# Reading a designed interface: a minibinder against a cyanobacterial glycosyltransferase

The target is a glycosyltransferase from Cyanophyceae; the sequence shown may be only one domain of it.

Target sequence: MKILVASHTYIVDLNCEKFEALAKLEPNIEVTIIVPKKWKPGGVQNKIVETKPRQEGNFRVVPISNFSQNNQGLLTFGSDIIKLLNNFRPQIIQVEQGVKSFAYAQLITLNKLLNLQAKNVFLPGGIFPINLNFLFLI

Starting binder, 93 residues: MSLKEFIETFRNAVQEFLGTFLEDFDPEEFRQGFINFIEVFFDFLFILFGDDFEDFIESYKKEFKEFFASKGKMTPEELLEKMDEFFDDMLKN

Predicted starting complex, target first:
Amino acid sequence: MKILVASHTYIVDLNCEKFEALAKLEPNIEVTIIVPKKWKPGGVQNKIVETKPRQEGNFRVVPISNFSQNNQGLLTFGSDIIKLLNNFRPQIIQVEQGVKSFAYAQLITLNKLLNLQAKNVFLPGGIFPINLNFLFLI
Amino acid sequence: MSLKEFIETFRNAVQEFLGTFLEDFDPEEFRQGFINFIEVFFDFLFILFGDDFEDFIESYKKEFKEFFASKGKMTPEELLEKMDEFFDDMLKN
């Protein structure tokens, strides 16, 4: 099973731990997390974070070039996302943004245009991990 | 999928999702994000159809840039209406 996860929050390694744990428990689940390549997180460290790609077996984080470095609603992934989606072809696309975002509009559109037939999962309010029992029921 | 089917699918998906965003954004931030979002769409067209349609796609990308660069402030609703007119013209040709 191939799961694509999209959110700016996964530039923080700690936030990835739930998907890393899922991938370790379930070798047949492949997790690809896409994040903006350059992002300015809030808080006291007012700096742009450049995320580097990383992979461990069936888990990876893939930075994609992006527009907007600080507005999650306007976050738009560059055209490199097409090659990634065509090669990976996920069964589940999980977008962890507010209800209204350009990145969600991109992924819903590309799901149709590339004929991925993926299940779109929208999780409002940030970190809401996929339950292992839910994945096994699908 | 043909070029015309791609444009129609994109337009319909955009109207379905973005038509409900208008009150949630500062108009100028939306305008800048929207212009970039459509420019990325032209990049998708070049990747998928550029071998056969390069001049067609470049011509419309140029017209899009010139139109939106020459305009003052537009509301999100006006941007979506102009996008719709723009894609109608593309689909005729």
């Amino acid at each position: 099973m191939k799961i694509l996860v999209a959110s700016h929050t996964y530039i923080v390694d700690l936030n990835c731990e739930k998907f890393e744990a899922l991938a370790k428990l379930e070798p047949n689940i492949e997790v690809t997390i896409i994040v903006p390549k350059k992002w300015k997180p809030g808080g006291v460290q007012n700096k742009i974070v450049e995320t580097k790609p990383r992979q461990e077996g069936n888990f990876r984080v893939v930075p994609i070039s992006n527009f907007s470095q600080n507005n999650q609603g306007l976050l738009t992934f560059g055209s490199d996302i097409i090659k990634l989606l065509n090669n990976f072809r996920p069964q589940i696309i999980q977008v962890e943004q507010g209800v209204k975002s350009f990145a969600y509009a991109q992924l819903i559109t590309l799901n149709k245009l590339l004929n991925l037939q993926a299940k779109n999962v929208f999780l409002p309010g940030g970190i809401f991990p996929i339950n292992l029992n839910f994945l096994f029921l699908i | 999928m043909s070029l015309k089917e791609f444009i129609e699918t994109f337009r319909n998906a955009v109207q379905e999702f973005l038509g409900t965003f208008l009150e949630d954004f500062d108009p100028e931030e939306f305008r800048q994000g929207f212009i970039n979002f459509i420019e990325v769409f032209f990049d998708f067209l070049f990747i998928l159809f550029g071998d056969d349609f390069e001049d067609f796609i470049e011509s419309y990308k140029k017209e899009f840039k010139e139109f939106f660069a020459s305009k003052g402030k537009m509301t999100p609703e006006e941007l979506l209406e102009k996008m719709d007119e723009f894609f109608d013209d593309m689909l005729k040709n």

Every structure here is a computed model, and every verdict on binding is read from those models and how well their interfaces score, not from an experiment.

## Helix 2, at its two ends

Trial 1 is E29N, made on the starting design, which is the first running best. The binder's Glu29 sits early in helix 2, loosely near the target's Asn71 and Leu74. Following E29N, this binder is predicted to bind the target more weakly. The model doesn't settle on a reliable placement for Asn29, so its contacts can't be read. Asparagine is shorter than glutamate and uncharged, and either change may matter. The starting design stays the running best.

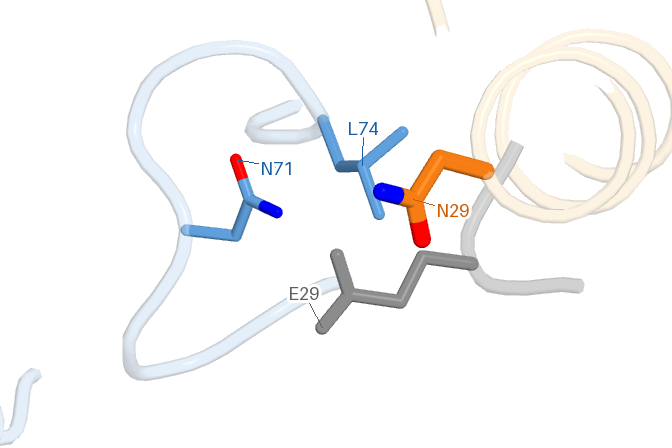
Close-up of E29N, with the old side chain in gray, the new one in orange and the target's Asn71 and Leu74 in blue. Only one of the repeated predictions is pictured each time, with dashes for its possible hydrogen bonds; the text follows the consensus of the predictions, so the two can differ.

Trial 2 is D43M. The binder's Asp43 is further along helix 2, at the edge of the target's Ser79 without gripping it. The D43M variant was built from the running best. Toward the target, it is predicted to be the weaker binder. Again the model gives no trustworthy placement for the new side chain. One plausible reason is that methionine gives up a charged, polar group beside a polar serine. The swap is dropped.

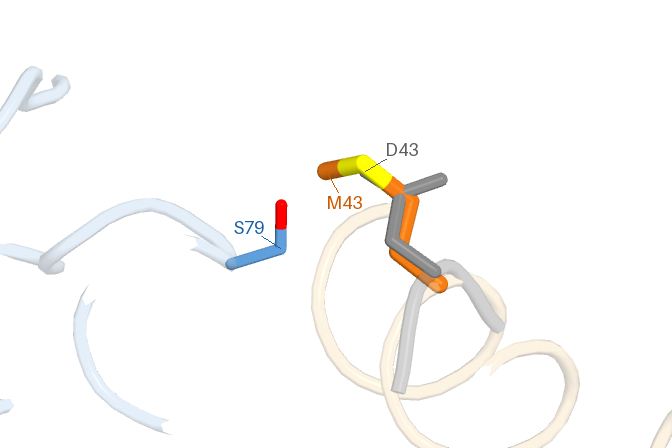
Close-up of D43M, with the target's Ser79.

## Around Phe102 and the Asn71 to Leu74 loop

Trial 3 is L18M. The binder's Leu18, on helix 1, packs against the target's Phe102. The L18M variant should bind the target about as well as the running best. Met18 keeps the Phe102 contact, while the binder's Phe21 also reaches Phe102 and Asp43 now packs on Ser79. Leucine and methionine are both nonpolar and similar in size, which probably explains the small effect. The swap isn't carried forward.

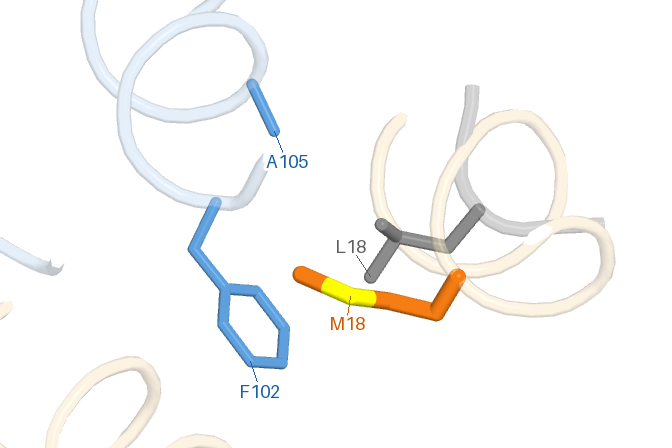
Close-up of L18M, with the target's Phe102 and Ala105.

Trial 4 is F25N. The binder's Phe25, in the loop between the helices, lies on the target's Gly73 and Leu74. Following F25N, this binder is predicted to bind the target about as strongly as before. Asn25 hydrogen-bonds to the target's Asn71 instead, and the binder's Phe21 moves onto Gly73 and Leu74. The likely reading is that a neighboring aromatic covers for the lost one. The running best doesn't change.

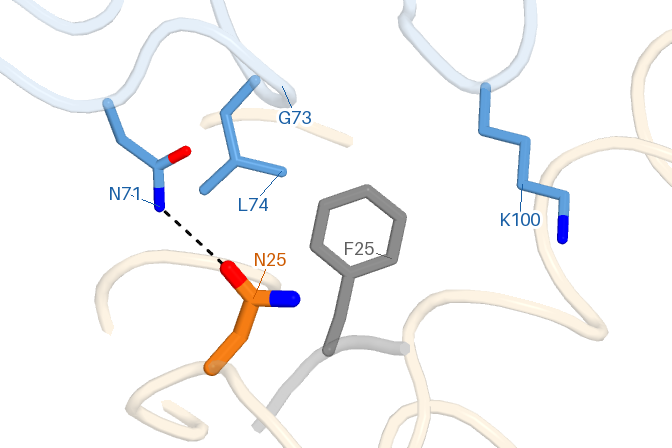
Close-up of F25N, with the target's Asn71, Gly73, Leu74 and Lys100.

Trial 5 is Q32E. The binder's Gln32, on helix 2, is only marginally in touch with the target's Phe67. The Q32E variant was built from the running best. Toward the target, it is predicted to be neither clearly stronger nor clearly weaker. Glu32 does pack on Phe67, but a charged side chain probably gains little from an aromatic ring. Gln32 stays.

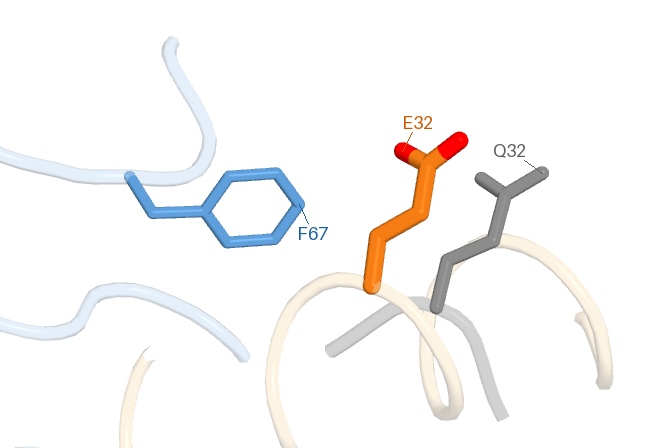
Close-up of Q32E, with the target's Phe67.

## Helix 1 against Leu113

Trial 6 is F6M. The binder's Phe6, near the start of helix 1, packs on the target's Leu113. The F6M variant should bind the target far more tightly than the running best, by prediction. Met6 still packs on Leu113. Elsewhere, the binder's Phe21 and Phe25 now reach Phe102 and Gln32 reaches Phe67, while Phe44 lets go of Ser79 and Ile81. Methionine is nonpolar but slimmer and more flexible than phenylalanine, so it may let the helix sit better; that is an inference from the shifted contacts. F6M is carried forward, and the design with Met6 is the new running best.

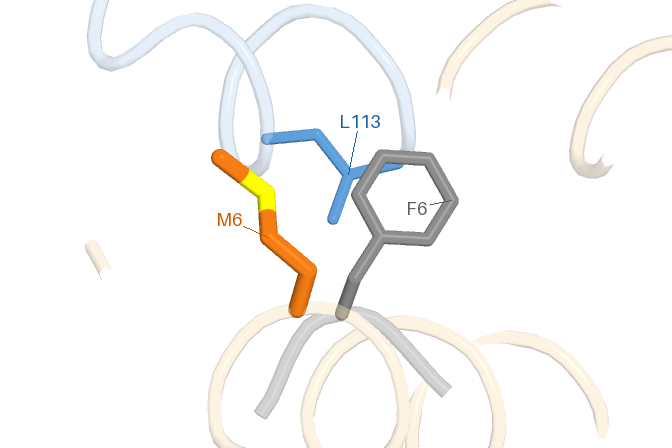
Close-up of F6M, with the target's Leu113.

## Back to the loop-facing side of helix 2

Trial 7 is E29V. In the running best, the binder's Glu29 now packs on the target's Leu74. Following E29V, this binder is predicted to bind the target far more weakly. Val29 still packs on Leu74, so the listed contacts don't explain the drop. As with asparagine, valine is shorter and uncharged, and the loss of length or charge is the best available guess. Glu29 stays.

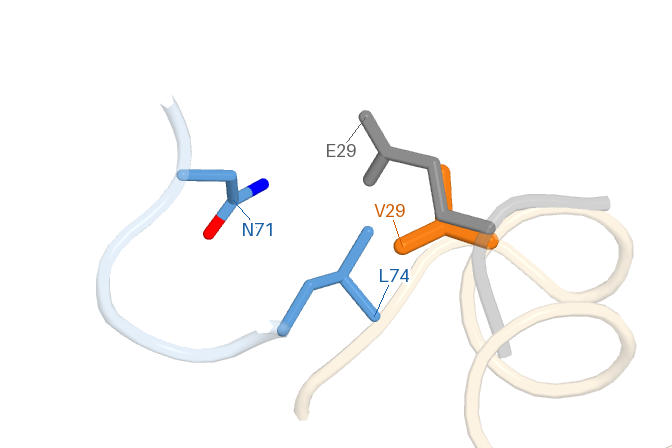
Close-up of E29V, with the target's Asn71 and Leu74.

Trial 8 is F25L. The binder's Phe25 now spans the target's Gly73, Leu74 and Phe102. The F25L variant was built from the running best. Toward the target, it is predicted to be much the weaker binder. Leu25 holds only Leu74, and the salt bridge between the binder's Glu16 and the target's Lys112 is gone too. Leucine is smaller and has no ring, so it probably can't cover the same surface. Asparagine looked harmless here in trial 4, but at that stage Phe25 wasn't touching Phe102 and had less to lose. Phe25 stays.

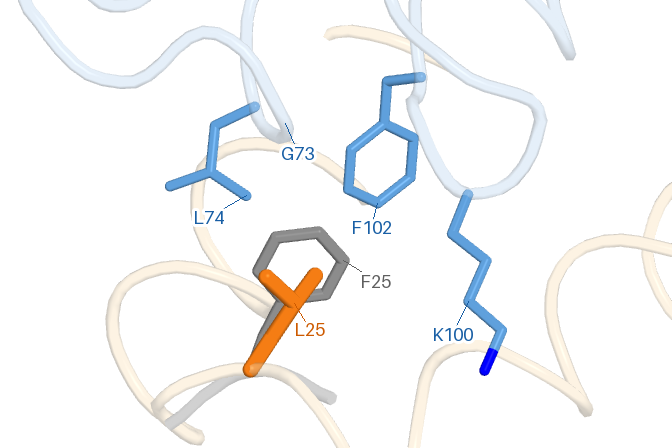
Close-up of F25L, with the target's Gly73, Leu74, Lys100 and Phe102.

Trial 9 is Q32L. The binder's Gln32 now packs on the target's Phe67. The Q32L variant should bind the target about as well as the running best, by prediction. Leu32 makes no steady contact with the target. Since losing the contact costs so little, this position probably contributes little. The swap isn't kept.

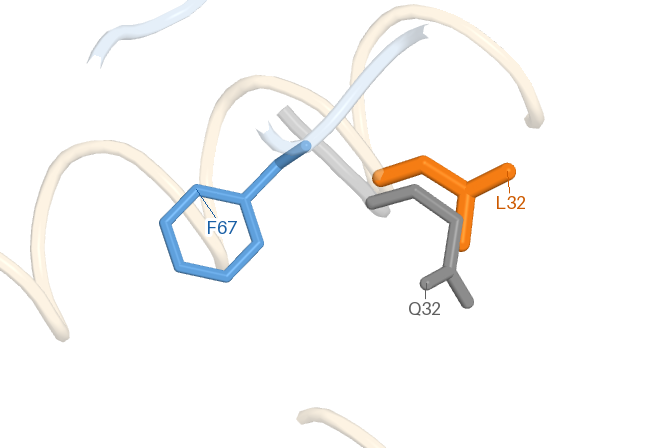
Close-up of Q32L, with the target's Phe67.

## The middle of helix 2, from Thr76 to Ser79

Trial 10 is N36V. The binder's Asn36 packs on the target's Phe67 and hydrogen-bonds to Thr76. Following N36V, this binder is predicted to bind the target more strongly. Val36 packs on Thr76, without the hydrogen bond or the Phe67 contact, and the binder's Val40 picks up Ser79. A nonpolar side chain probably suits this packed spot better than a polar amide, even at the price of a hydrogen bond. N36V is carried forward alongside F6M.

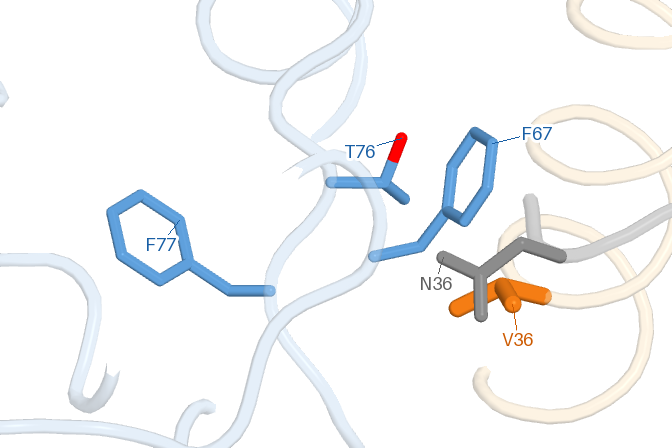
Close-up of N36V, with the target's Phe67, Thr76 and Phe77.

Trial 11 is D43V. The binder's Asp43 now packs on the target's Ser79 and hydrogen-bonds to it. The D43V variant was built from the running best. Toward the target, it is predicted to be much the weaker binder. Val43 packs on Ser79 and Ile82 but can't make the hydrogen bond. Further off, the binder's Phe10 leaves Thr109, Phe25 leaves Phe102, and the Glu16 to Lys112 salt bridge is lost. The missing hydrogen bond is a likely part of the cost. Asp43 stays.

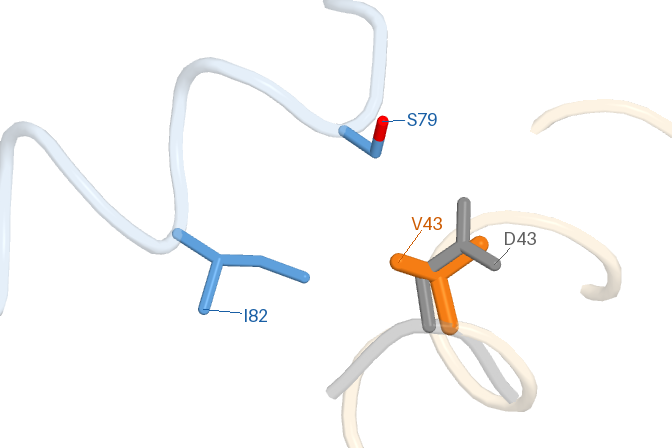
Close-up of D43V, with the target's Ser79 and Ile82.

## Helix 1 near Thr109 and Lys112

Trial 12 is A13E. The binder's Ala13 packs on the target's Thr109. The A13E variant should bind the target about as well as the running best, by prediction. Glu13 keeps Thr109 and forms a salt bridge with the target's Lys112, but the binder's Glu16 loses its own bridge to that lysine. One bridge seems to replace another, for no clear net gain. Ala13 stays.

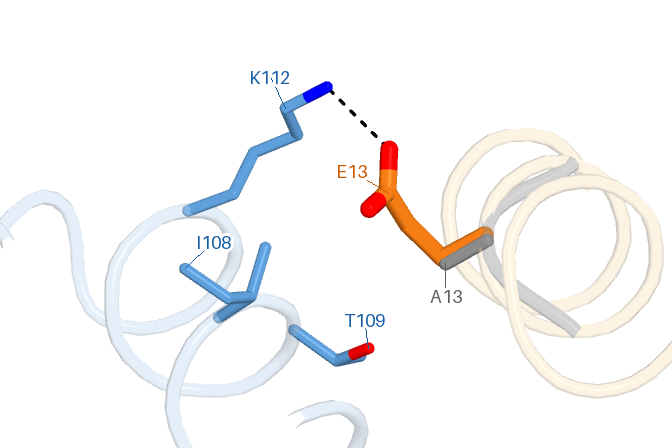
Close-up of A13E, with the target's Ile108, Thr109 and Lys112.

## Glu29 and Phe21, at the ends of the connecting loop

Trial 13 is E29N again, now on the design with Met6 and Val36. The binder's Glu29 packs on the target's Leu74. Following E29N, this binder is predicted to bind the target far more weakly. Asn29 still packs on Leu74, though the binder's Met6 loses Leu113. As with valine, the local contact survives and the prediction still falls, so length or charge remains the suspect. Glu29 stays.

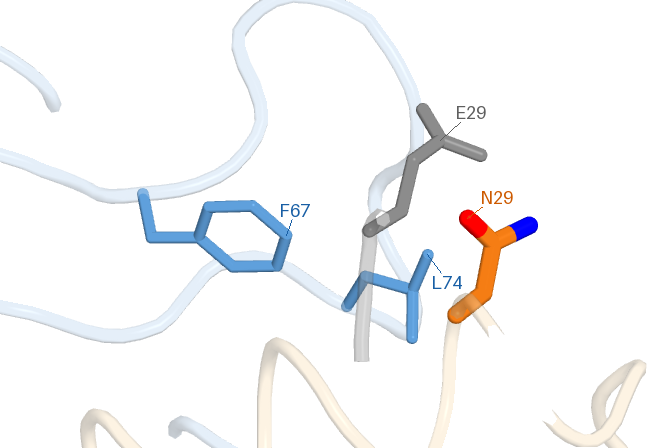
Close-up of E29N on the later design, with the target's Phe67 and Leu74.

Trial 14 is F21M. The binder's Phe21, in the loop, packs on the target's Lys100, Ser101 and Phe102. The F21M variant was built from the running best. Toward the target, it is predicted to be the stronger binder. Met21 keeps all of those partners, and the binder's Phe37 now packs on Phe102 as well. A flexible nonpolar chain probably fits this mixed surface while leaving room for its neighbor. F21M is carried forward.

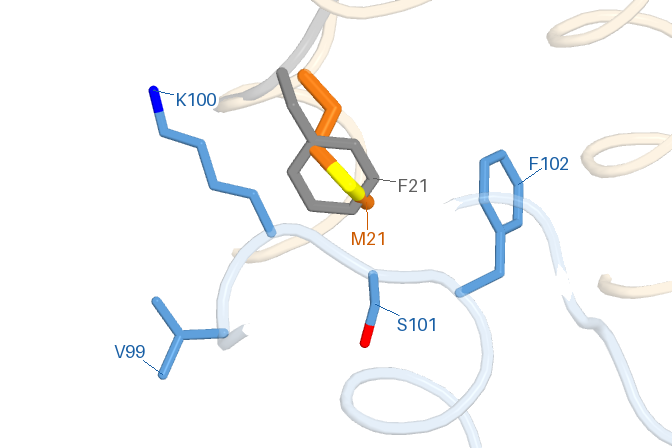
Close-up of F21M, with the target's Val99, Lys100, Ser101 and Phe102.

## Aromatic residues behind the contact face

Trial 15 is F10I. The binder's Phe10, on helix 1, packs on the target's Thr109. The F10I variant should bind the target less tightly than the running best, by prediction. Ile10 packs on Leu113 instead, and the Glu16 to Lys112 salt bridge disappears along with the binder's Phe17 contact to Ile108. Isoleucine is smaller and lacks the ring, so it probably fills the space less well. Phe10 stays.

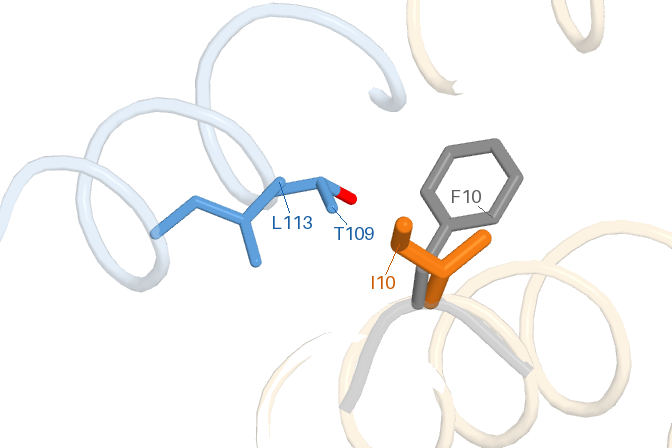
Close-up of F10I, with the target's Thr109 and Leu113.

Trial 16 is F34W. The binder's Phe34, on helix 2, only grazes the target's Phe102. Following F34W, this binder is predicted to bind the target far more weakly. Trp34 packs on Phe102, but the binder's Leu18 and Phe25 both lose that residue, and Phe17 loses Ile108. The bulkier tryptophan probably crowds out its neighbors. Phe34 stays.

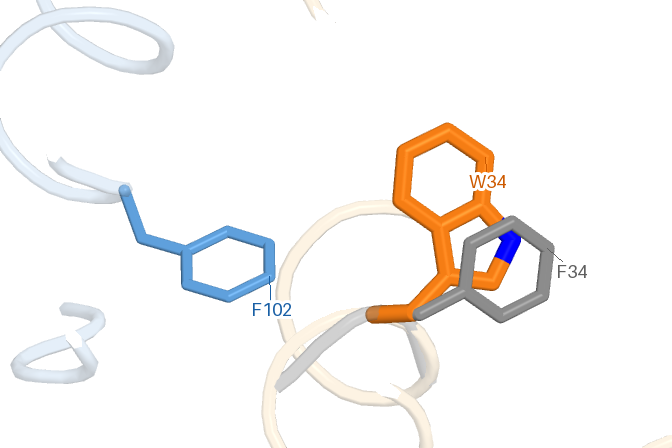
Close-up of F34W, with the target's Phe102.

## The final design and what this target wants

The overall best is the design from trial 14, carrying F6M/N36V/F21M, and it is predicted to bind far more strongly than the start.

Final binder: MSLKEMIETFRNAVQEFLGTMLEDFDPEEFRQGFIVFIEVFFDFLFILFGDDFEDFIESYKKEFKEFFASKGKMTPEELLEKMDEFFDDMLKN

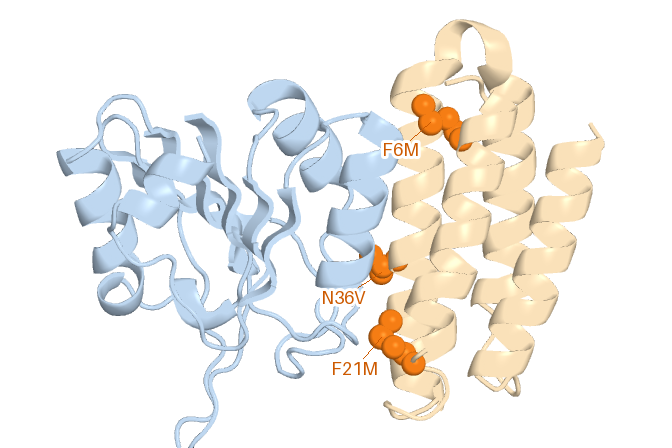
The whole final complex, with the target in pale blue, the binder in pale orange and the side chains that differ from the start as orange spheres.

The predictions favor a mostly nonpolar binder face with a few well-placed acids. Phe102 is the hub: the binder's Leu18, Met21, Phe25, Phe30 and Phe37 all meet there. Keep position 25 aromatic once it reaches Phe102, and avoid extra bulk at position 34. Flexible methionine suits position 6 against Leu113 and position 21 against Lys100 to Phe102, while position 36 prefers a compact nonpolar side chain by Thr76. Position 10 favors phenylalanine over isoleucine.

Among polar positions, keep Asp43 for its hydrogen bond to Ser79; both nonpolar replacements are predicted to hurt. Keep Glu29 too, though the contacts don't say why. Acids also pair with the target's lysines, Asp24 with Lys100 and Glu16 with Lys112, but neither was swapped, and a second acid near Lys112 brought no clear gain. Positions 18 and 32 tolerate the changes tried, so they offer freedom more than leverage.